Client: The target is a barstar (barnase inhibitor) domain-containing protein from Capnocytophaga, and the binder is a nanobody of 116 residues. I number each chain sequentially from its first residue.
Target sequence: MSTYIRKNALEFHVDLRNVNNERAFLSKMKETFALPDYFGYTLDGLDDCMQSLDWIEHQHVLAKFYHLDDLREHNEALYGEIRKSLDLYRTYWAGNPDPDKNVQFEY
Starting binder sequence: EVQLVESGGGLVQAGGSLGLSCSASGLTVSNNEMGWYRQAPGKQREFVARIGRYGRTKYADTVKGRFTISRDNAKNTVYLQMNSLKPEDTAVYYCSSLVGYGGFYWGQGTLVTVSS

Modelled complex:
Amino acid sequence: MSTYIRKNALEFHVDLRNVNNERAFLSKMKETFALPDYFGYTLDGLDDCMQSLDWIEHQHVLAKFYHLDDLREHNEALYGEIRKSLDLYRTYWAGNPDPDKNVQFEY
Amino acid sequence: EVQLVESGGGLVQAGGSLGLSCSASGLTVSNNEMGWYRQAPGKQREFVARIGRYGRTKYADTVKGRFTISRDNAKNTVYLQMNSLKPEDTAVYYCSSLVGYGGFYWGQGTLVTVSS
Repeated sequence: MSTYIRKNALEFHVDLRNVNNERAFLSKMKETFALPDYFGYTLDGLDDCMQSLDWIEHQHVLAKFYHLDDLREHNEALYGEIRKSLDLYRTYWAGNPDPDKNVQFEY
Repeated sequence: EVQLVESGGGLVQAGGSLGLSCSASGLTVSNNEMGWYRQAPGKQREFVARIGRYGRTKYADTVKGRFTISRDNAKNTVYLQMNSLKPEDTAVYYCSSLVGYGGFYWGQGTLVTVSS
């Protein structure tokens, strides 16, 4: 179960333990966040989706990522790519780009 | 330190064209998301266009087909070409950069006035 509702927040939980390549990460993100069908499994496409979240009607969203540090030990390049993406999304939403949507990232 | 400096604003007749430039220092435009926002008097700042870290562009529905964002990595500069301008495009246009852990950075803005 990767999605929860808690205290008016919709929670998304991403377990990265078995994510061994970029496509696996993109697939996990599509499944967990129910990314739209136009998502084409690219990092650019993921950026567009994660900086929109317009198919998610809930106003408060919490995205939690687990075991990212474990990935660094056996795939440093992939760890770096994922970290850059999460940093971008966290910073985007911390800037309050949509007054009706609050999105927080934990990793 | 990051600085974004817009230029190219001015007065233009409806149906005309105008090109905006954003000169960046303290960051590399090819490595970061760059964008344009605008704010008309009495309105909230709104998204206009962005170019992502991997080169993908996105536009607000109100400007699609008329505006083009691009970048020149050698000059560390981002552009907004605005065609078929309408009076409702009148606004202060802001260059922006989203830097991972650094936040949103904004230029000072450049005024575009479209007269009917």
What does the site look like?

Consultant: It is mostly helical and rich in acid: Asp44, Asp47, Asp48, Glu81 and Asp87, with Lys84 among them. Leu43, Leu88, Thr91 and Tyr92 offer greasier or aromatic surface, and Pro97 sits in a loop. In the starting model, the binder's CDR2 brings Arg50, Arg53, Tyr54 and Arg56 to the acidic part, while Leu98 and Phe104 of CDR3 lie against the Leu88 to Gly95 stretch. These structures and the verdicts on binding are all computed; no experiment stands behind them.

Client: Take four swaps together: Glu33 to Ile, Leu98 to Phe, Val99 to Ile and Gly102 to Leu. Glu33, in CDR1, hydrogen-bonds target Gln51. In CDR3, Leu98 rests on Leu88, Thr91 and Tyr92, Val99 only grazes Thr91, and Gly102 has no lasting contact. Does this variant bind the target less well than the parent, by prediction?

Consultant: Yes, less well, so the starting design remains the parent. The model gives no dependable placement for the new side chains. Ile33 cannot make a side-chain hydrogen bond as Glu33 did, which may contribute, but the four swaps can't be separated.

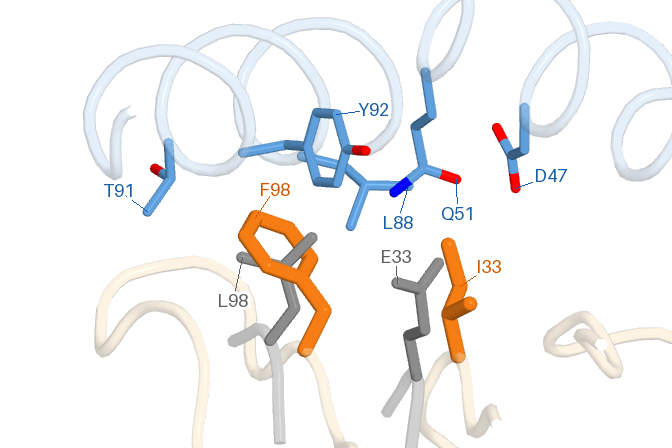
Close-up of Leu98 to Phe and Glu33 to Ile, with the old side chains in gray, the new ones in orange and target residues including Gln51, Leu88 and Tyr92 in blue. Only one of the repeated predictions is pictured each time, with dashes for its possible hydrogen bonds; the discussion ignores those that don't recur across predictions.

Client: Next, two CDR3 swaps: Leu98 to Ile and Phe104 to Trp. Leu98 touches Leu88, Thr91 and Tyr92; Phe104 covers Tyr92 and Gly95. After these, does the binder bind more or less avidly in the predictions?

Consultant: Far more avidly, it seems, and this variant becomes the parent. Ile98 keeps all three of its predecessor's contacts, while Trp104 holds Tyr92 and Gly95 and reaches Pro97 too. Trp's larger aromatic surface is a likely help, though the pair was tried together. Elsewhere, Arg53 gains a backbone hydrogen bond to Asp44 but leaves Leu88, Arg56 now also meets Gly45, and Glu33 comes near the like-charged Asp47.

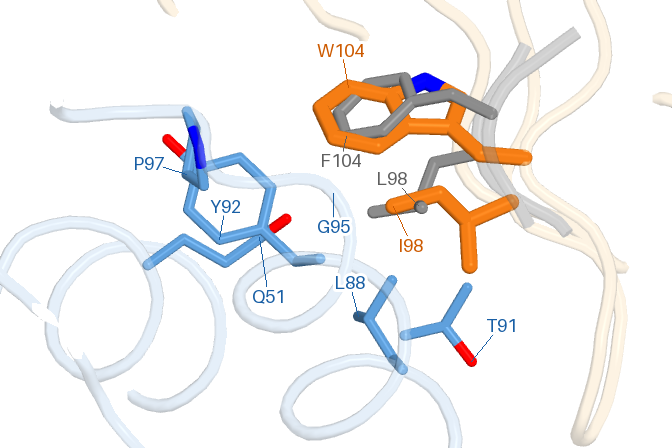
Close-up of Leu98 to Ile and Phe104 to Trp, with target residues Leu88, Thr91, Tyr92, Gly95 and Pro97.

Client: Now Gly52 to His, in CDR2. Gly52 makes only slight contact with Asp44. Is predicted binding tightened or loosened?

Consultant: Tightened, by the look of it, and His52 joins the parent. It lies against Asp44, Asp47 and Asp48, where glycine had no side chain to offer. A polar ring suits these acidic neighbors, which probably explains the gain. Around it, Lys58 picks up a salt bridge with Asp48 as Arg50 loses its own, and Glu33 is no longer close to Asp47.

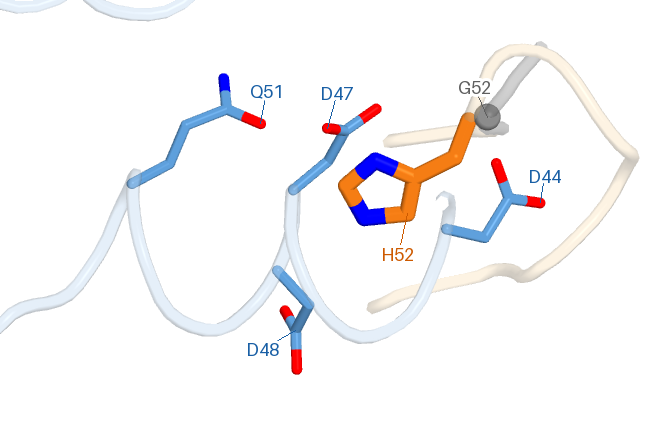
Close-up of Gly52 to His, with target residues Asp44, Asp47, Asp48 and Gln51.

Client: Asn31 to Ser, in CDR1. Asn31 hydrogen-bonds Lys84 through its backbone. Good or bad for predicted binding?

Consultant: Neither good nor bad, so the parent stands. Ser31 shows no lasting contact, and Arg53 loses its backbone hydrogen bond to Asp44. Those losses seem to cost little, perhaps because the charged contacts nearby remain.

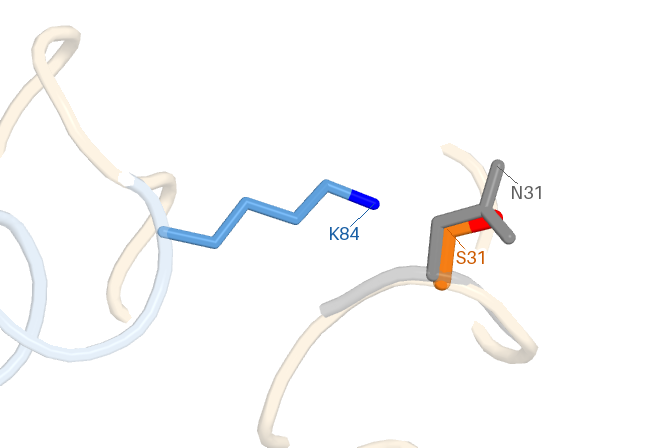
Close-up of Asn31 to Ser, with target residue Lys84.

Client: Ile98 to Gly, in CDR3. Ile98 sits on Leu88, Thr91 and Tyr92. Does this swap raise, lower or preserve predicted binding?

Consultant: It lowers it, by a large margin, and the parent keeps Ile98. The loop's placement is no longer reliable in the model. Glycine has no side chain to cover that greasy patch, and since this is the only swap, the predicted loss belongs to it.

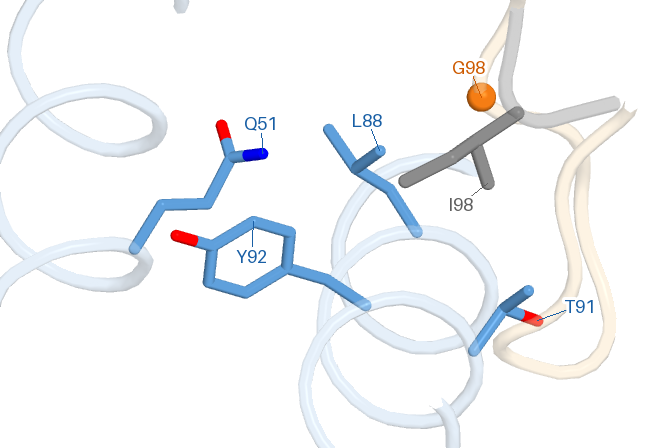
Close-up of Ile98 to Gly, laid onto the parent's pose, with target residues Leu88, Thr91 and Tyr92.

Client: Suppose Lys58 to Arg and Trp104 to Leu are introduced together. Lys58, in CDR2, has its salt bridge with Asp48, and Trp104 covers Tyr92 and Gly95. What would happen to binding?

Consultant: It would probably weaken a great deal, so the parent is unchanged. Neither new side chain is placed reliably. Arg58 keeps the positive charge, whereas Leu104 gives up a large aromatic surface. That makes the second swap the likelier culprit, but the variant doesn't prove it.

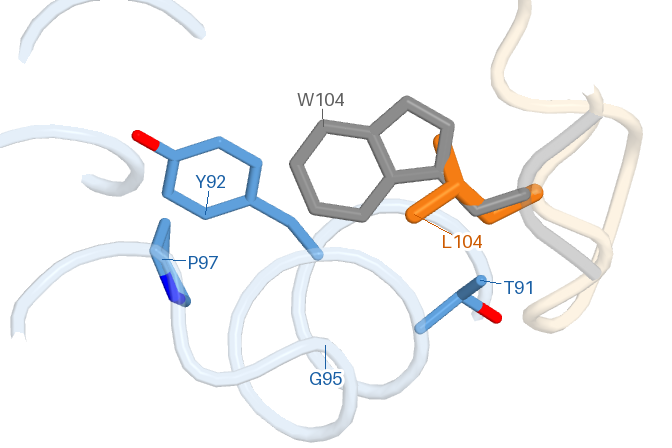
Close-up of Trp104 to Leu, laid onto the parent's pose, with target residues Thr91, Tyr92, Gly95 and Pro97.

Client: Thr28 to Ser, in CDR1. Thr28 has no steady contact with the target. Is the variant predicted to bind less well than the parent?

Consultant: No, just as well, and the parent carries on as it was. Ser28 has no steady contact either. A small hydroxyl-bearing residue replaces another away from the interface, so little change is unsurprising.

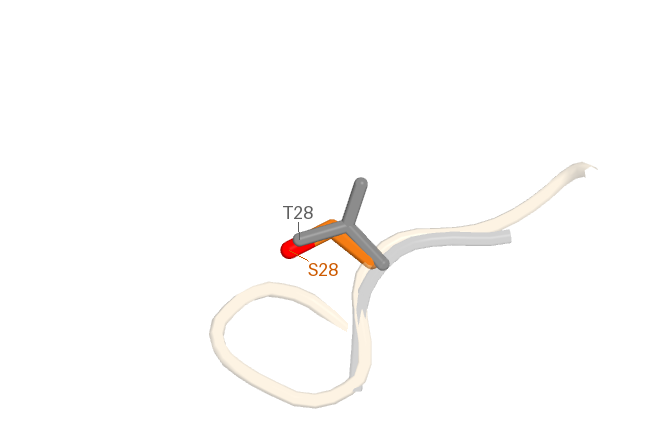
Close-up of Thr28 to Ser, with no target residue near enough to be drawn.

Client: Arg53 to Lys with Trp104 to His. Arg53, in CDR2, is busy: salt bridges with Asp47 and Glu81, a hydrogen bond to Ser85, a backbone hydrogen bond to Asp44, and contact with Lys84 despite the like charge. Trp104 covers Tyr92 and Gly95. Is the binder predicted to bind more or less avidly?

Consultant: Much less avidly, it seems, so both old residues stay in the parent. Neither replacement has a trustworthy position. Lys53 keeps the charge but has fewer hydrogen-bonding groups, and His104 has a smaller ring. Either could hurt, and this pair can't say which does.

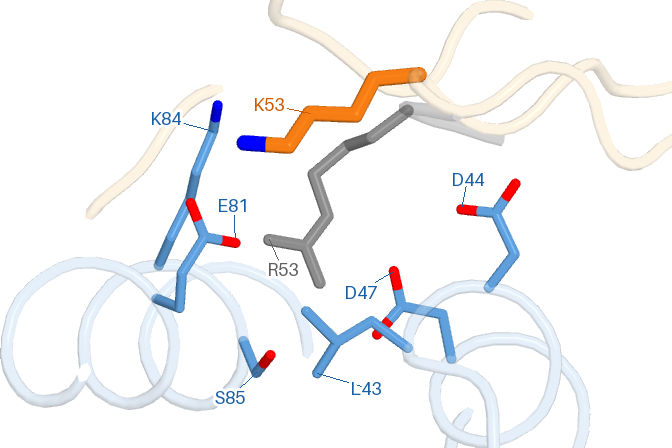
Close-up of Arg53 to Lys, laid onto the parent's pose, with target residues including Asp44, Asp47, Glu81, Lys84 and Ser85.

Client: Four at once: Glu33 to Leu, Tyr54 to Asp, Ile98 to Gln and Tyr101 to Asn. Glu33 hydrogen-bonds Gln51 and touches Leu88. Tyr54 lies on Leu43 and Asp44, with hydrogen bonds to Glu81 and, through its backbone, to Asp44. Ile98 covers Leu88, Thr91 and Tyr92; Tyr101 brushes Asp87. Is predicted binding tightened or loosened?

Consultant: Loosened severely, by the look of it, and the parent stays put. None of the four new residues is placed dependably. Asp54 would set a negative charge beside Asp44 and Glu81, a plausible source of trouble, but the blame can't be divided.

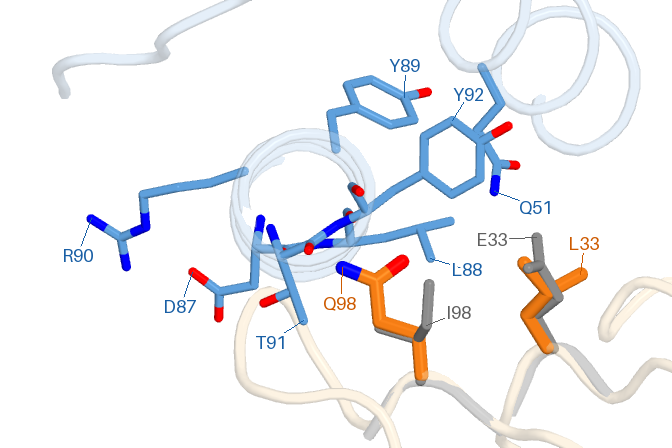
Close-up of Ile98 to Gln and Glu33 to Leu, laid onto the parent's pose, with target residues including Gln51, Leu88, Thr91 and Tyr92.

Client: Trp104 to His by itself, then. Trp104 still rests on Tyr92 and Gly95. Good or bad for predicted binding?

Consultant: Bad, and by a wide margin; Trp104 remains in the parent. The model loses any clear placement for His104. The smaller, more polar ring probably covers this surface poorly. This swap alone is enough for a large predicted loss, so the earlier pairing with Lys53 says little about Arg53.

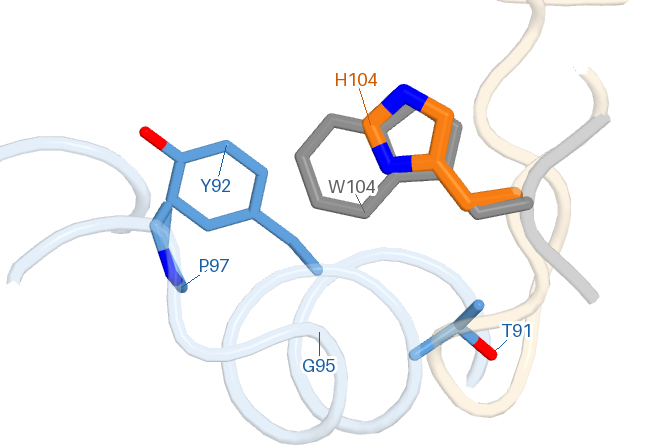
Close-up of Trp104 to His, laid onto the parent's pose, with target residues Thr91, Tyr92, Gly95 and Pro97.

Client: Tyr101 to Phe with Gly103 to Arg, both in CDR3. Tyr101 has slight contact with Asp87, and Gly103 with Thr91. Does the pair raise, lower or preserve predicted binding?

Consultant: It lowers it strongly, and the parent holds. No reliable contacts can be read for Phe101 or Arg103. The old residues touched so little that their contacts don't explain the size of the drop. Arg103's added bulk may be a factor, but the pair leaves that open.

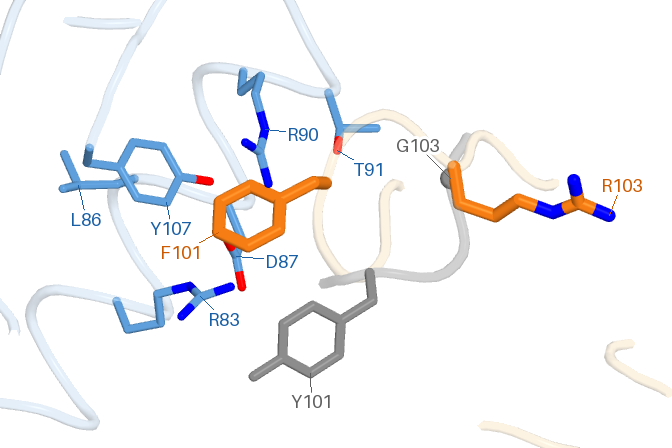
Close-up of Tyr101 to Phe and Gly103 to Arg, laid onto the parent's pose, with target residues including Asp87, Arg90 and Thr91.

Client: Suppose Ile98 to Leu and Gly103 to Tyr are introduced. Ile98 covers Leu88, Thr91 and Tyr92, and Gly103 just reaches Thr91. What would happen to binding?

Consultant: It would probably weaken, so the parent keeps Ile98 and Gly103. Yet Leu98 touches the same three residues, and Tyr103 has the same slight contact with Thr91. The contacts don't account for the loss, and neither swap can be singled out.

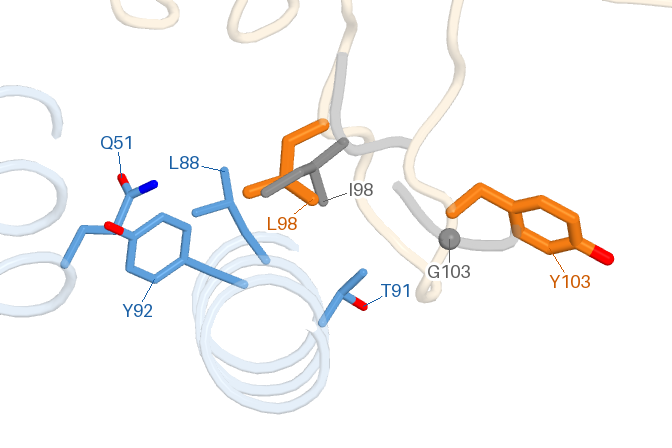
Close-up of Ile98 to Leu and Gly103 to Tyr, with target residues Gln51, Leu88, Thr91 and Tyr92.

Client: In CDR2, Gly55 to Phe and Arg56 to Lys. Both old residues hydrogen-bond Asp44 through their backbones; Arg56 also lies against Asp44 and Gly45 and forms a salt bridge with Asp48. Is the variant predicted to bind less well than the parent?

Consultant: Yes, less well, and the parent is kept. Both backbone hydrogen bonds survive. Lys56 still meets Asp44 and Gly45 and touches Asp48, but without the salt bridge. That lost charge pairing may be the cost, though Phe55 came along with it.

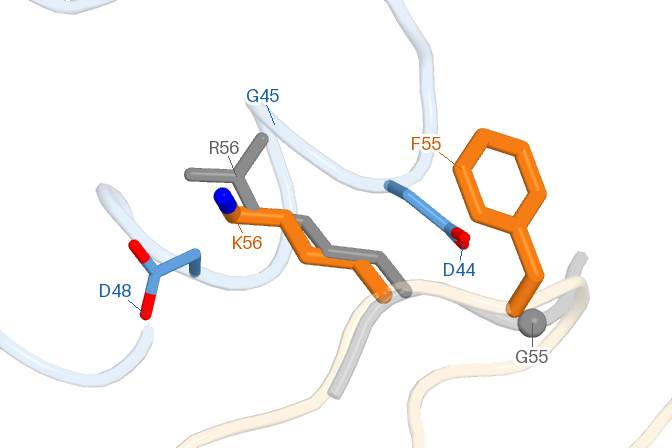
Close-up of Arg56 to Lys and Gly55 to Phe, with target residues Asp44, Gly45 and Asp48.

Client: Four swaps again: Asn31 to Ser, Glu33 to Gln, Tyr101 to Pro and Gly102 to Ser. Asn31 hydrogen-bonds Lys84 through its backbone, Glu33 hydrogen-bonds Gln51 and touches Leu88, Tyr101 grazes Asp87, and Gly102 has no steady contact. Is the binder predicted to bind more or less avidly?

Consultant: More avidly, it seems, and all four swaps enter the parent. Ser31 and Gln33 keep the old contacts, Pro101 sits more firmly against Asp87, and Ser102 still touches nothing steadily. Arg50 regains its salt bridge with Asp48 and meets Gln51. Gln33 removes a negative charge from an acidic neighborhood, a likely benefit, but the gain belongs to the set.

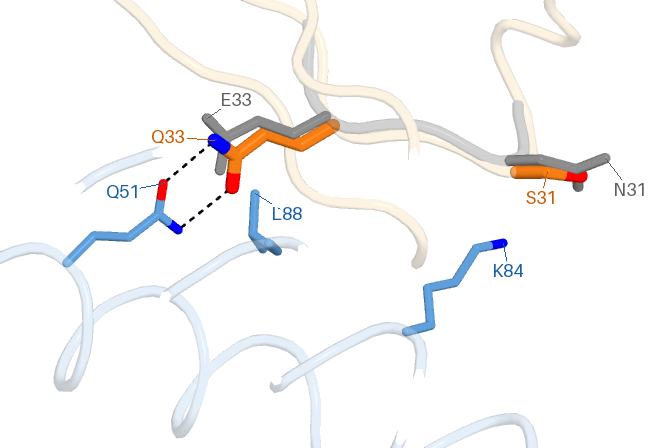
Close-up of Glu33 to Gln and Asn31 to Ser, with target residues Gln51, Lys84 and Leu88.

Client: Lys58 to Asn with Trp104 to Ile. Lys58 has the salt bridge with Asp48; Trp104 covers Tyr92 and Gly95. Is predicted binding tightened or loosened?

Consultant: Loosened greatly, by the look of it, so the parent stays. Asn58 manages a hydrogen bond to Asp48 in place of the salt bridge, and Ile104 has only faint contact with Thr91, Tyr92 and Gly95. Arg50 loses Asp48 and Gln51, and Arg53 its backbone hydrogen bond to Asp44. Ile's smaller, non-aromatic side chain probably matters, but the loss of Lys58's charge is mixed in.

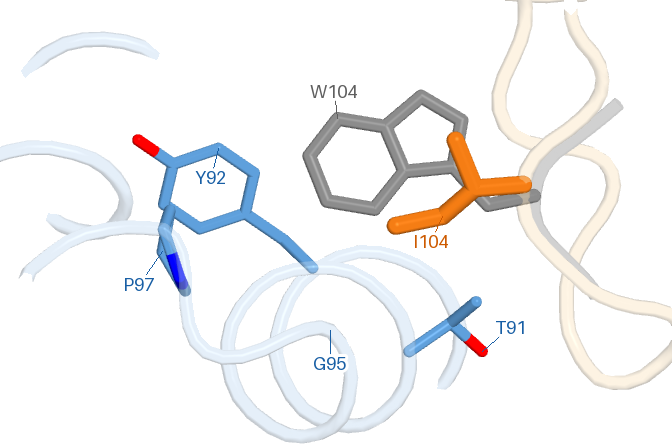
Close-up of Trp104 to Ile, with target residues Thr91, Tyr92, Gly95 and Pro97.

Client: Arg53 to Met with Gly103 to His. Arg53 holds its salt bridges with Asp47 and Glu81, and its side chain hydrogen-bonds Ser85 and the backbone of Glu81. Gly103 has slight contact with Thr91. Good or bad for predicted binding?

Consultant: Bad, again by a wide margin, and the parent is not replaced. Neither new residue is positioned reliably. Met53 has no charge to pair with Asp47 or Glu81, a likely reason, although His103 may share the blame.

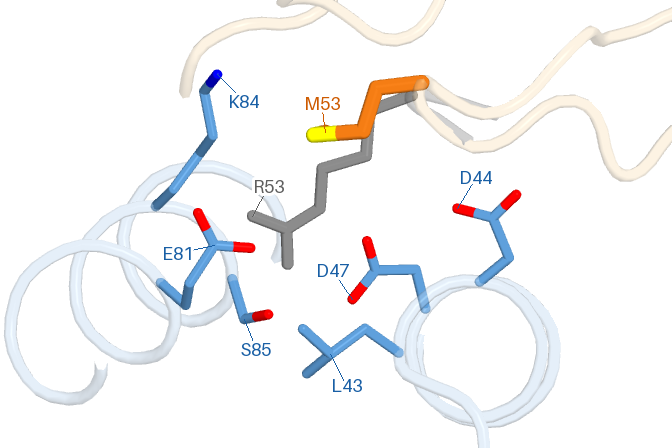
Close-up of Arg53 to Met, laid onto the parent's pose, with target residues including Asp47, Glu81, Lys84 and Ser85.

Client: Which design finishes as the overall best?

Consultant: The parent that carries Ser31, Gln33, His52, Ile98, Pro101, Ser102 and Trp104. It is predicted to bind far better than the starting design.
Final binder sequence: EVQLVESGGGLVQAGGSLGLSCSASGLTVSSNQMGWYRQAPGKQREFVARIHRYGRTKYADTVKGRFTISRDNAKNTVYLQMNSLKPEDTAVYYCSSIVGPSGWYWGQGTLVTVSS

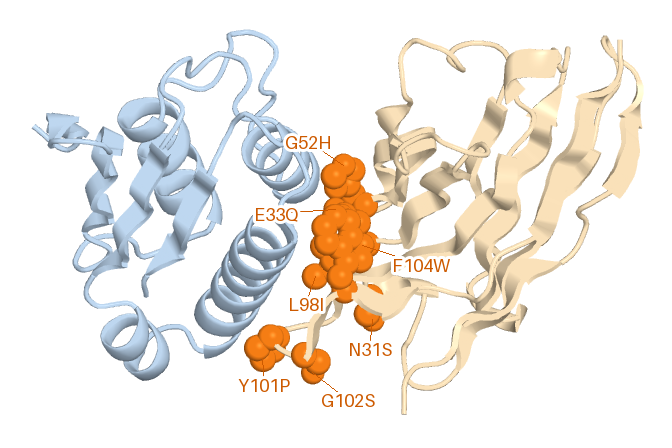
The whole final complex, with the target in pale blue, the binder in pale orange and the side chains that differ from the start as orange spheres.

Client: So what does this target want from a binder?

Consultant: The predictions favor two anchors. In CDR3, position 104 wants a large aromatic: Trp sits in every leading design since it arrived, His alone is enough for a large predicted loss, and Leu and Ile fail in company. Position 98 wants a greasy side chain against Leu88, Thr91 and Tyr92. Gly alone fails badly there; Ile is favored over Leu, but only from paired swaps.

In CDR2, the acidic patch calls for positive and polar groups. His52 has the clearest support, as a single swap. Arg50, Arg53, Arg56 and Lys58 pair with the target's acids, and Tyr54 adds contact and hydrogen bonds; replacing any of the last four came with a predicted loss, though never in isolation. At position 33, Gln keeps the hydrogen bond to Gln51 without the negative charge, and Pro101 may help, but both arrived as part of a set.

Avoid shrinking or removing the side chains at 98 and 104, adding negative charge near Asp44 and Glu81, and, more tentatively, replacing Gly103, since Arg, Tyr and His there each came with a loss in mixed company. Positions 28 and 31 accept Ser with little predicted change, so effort is better spent elsewhere.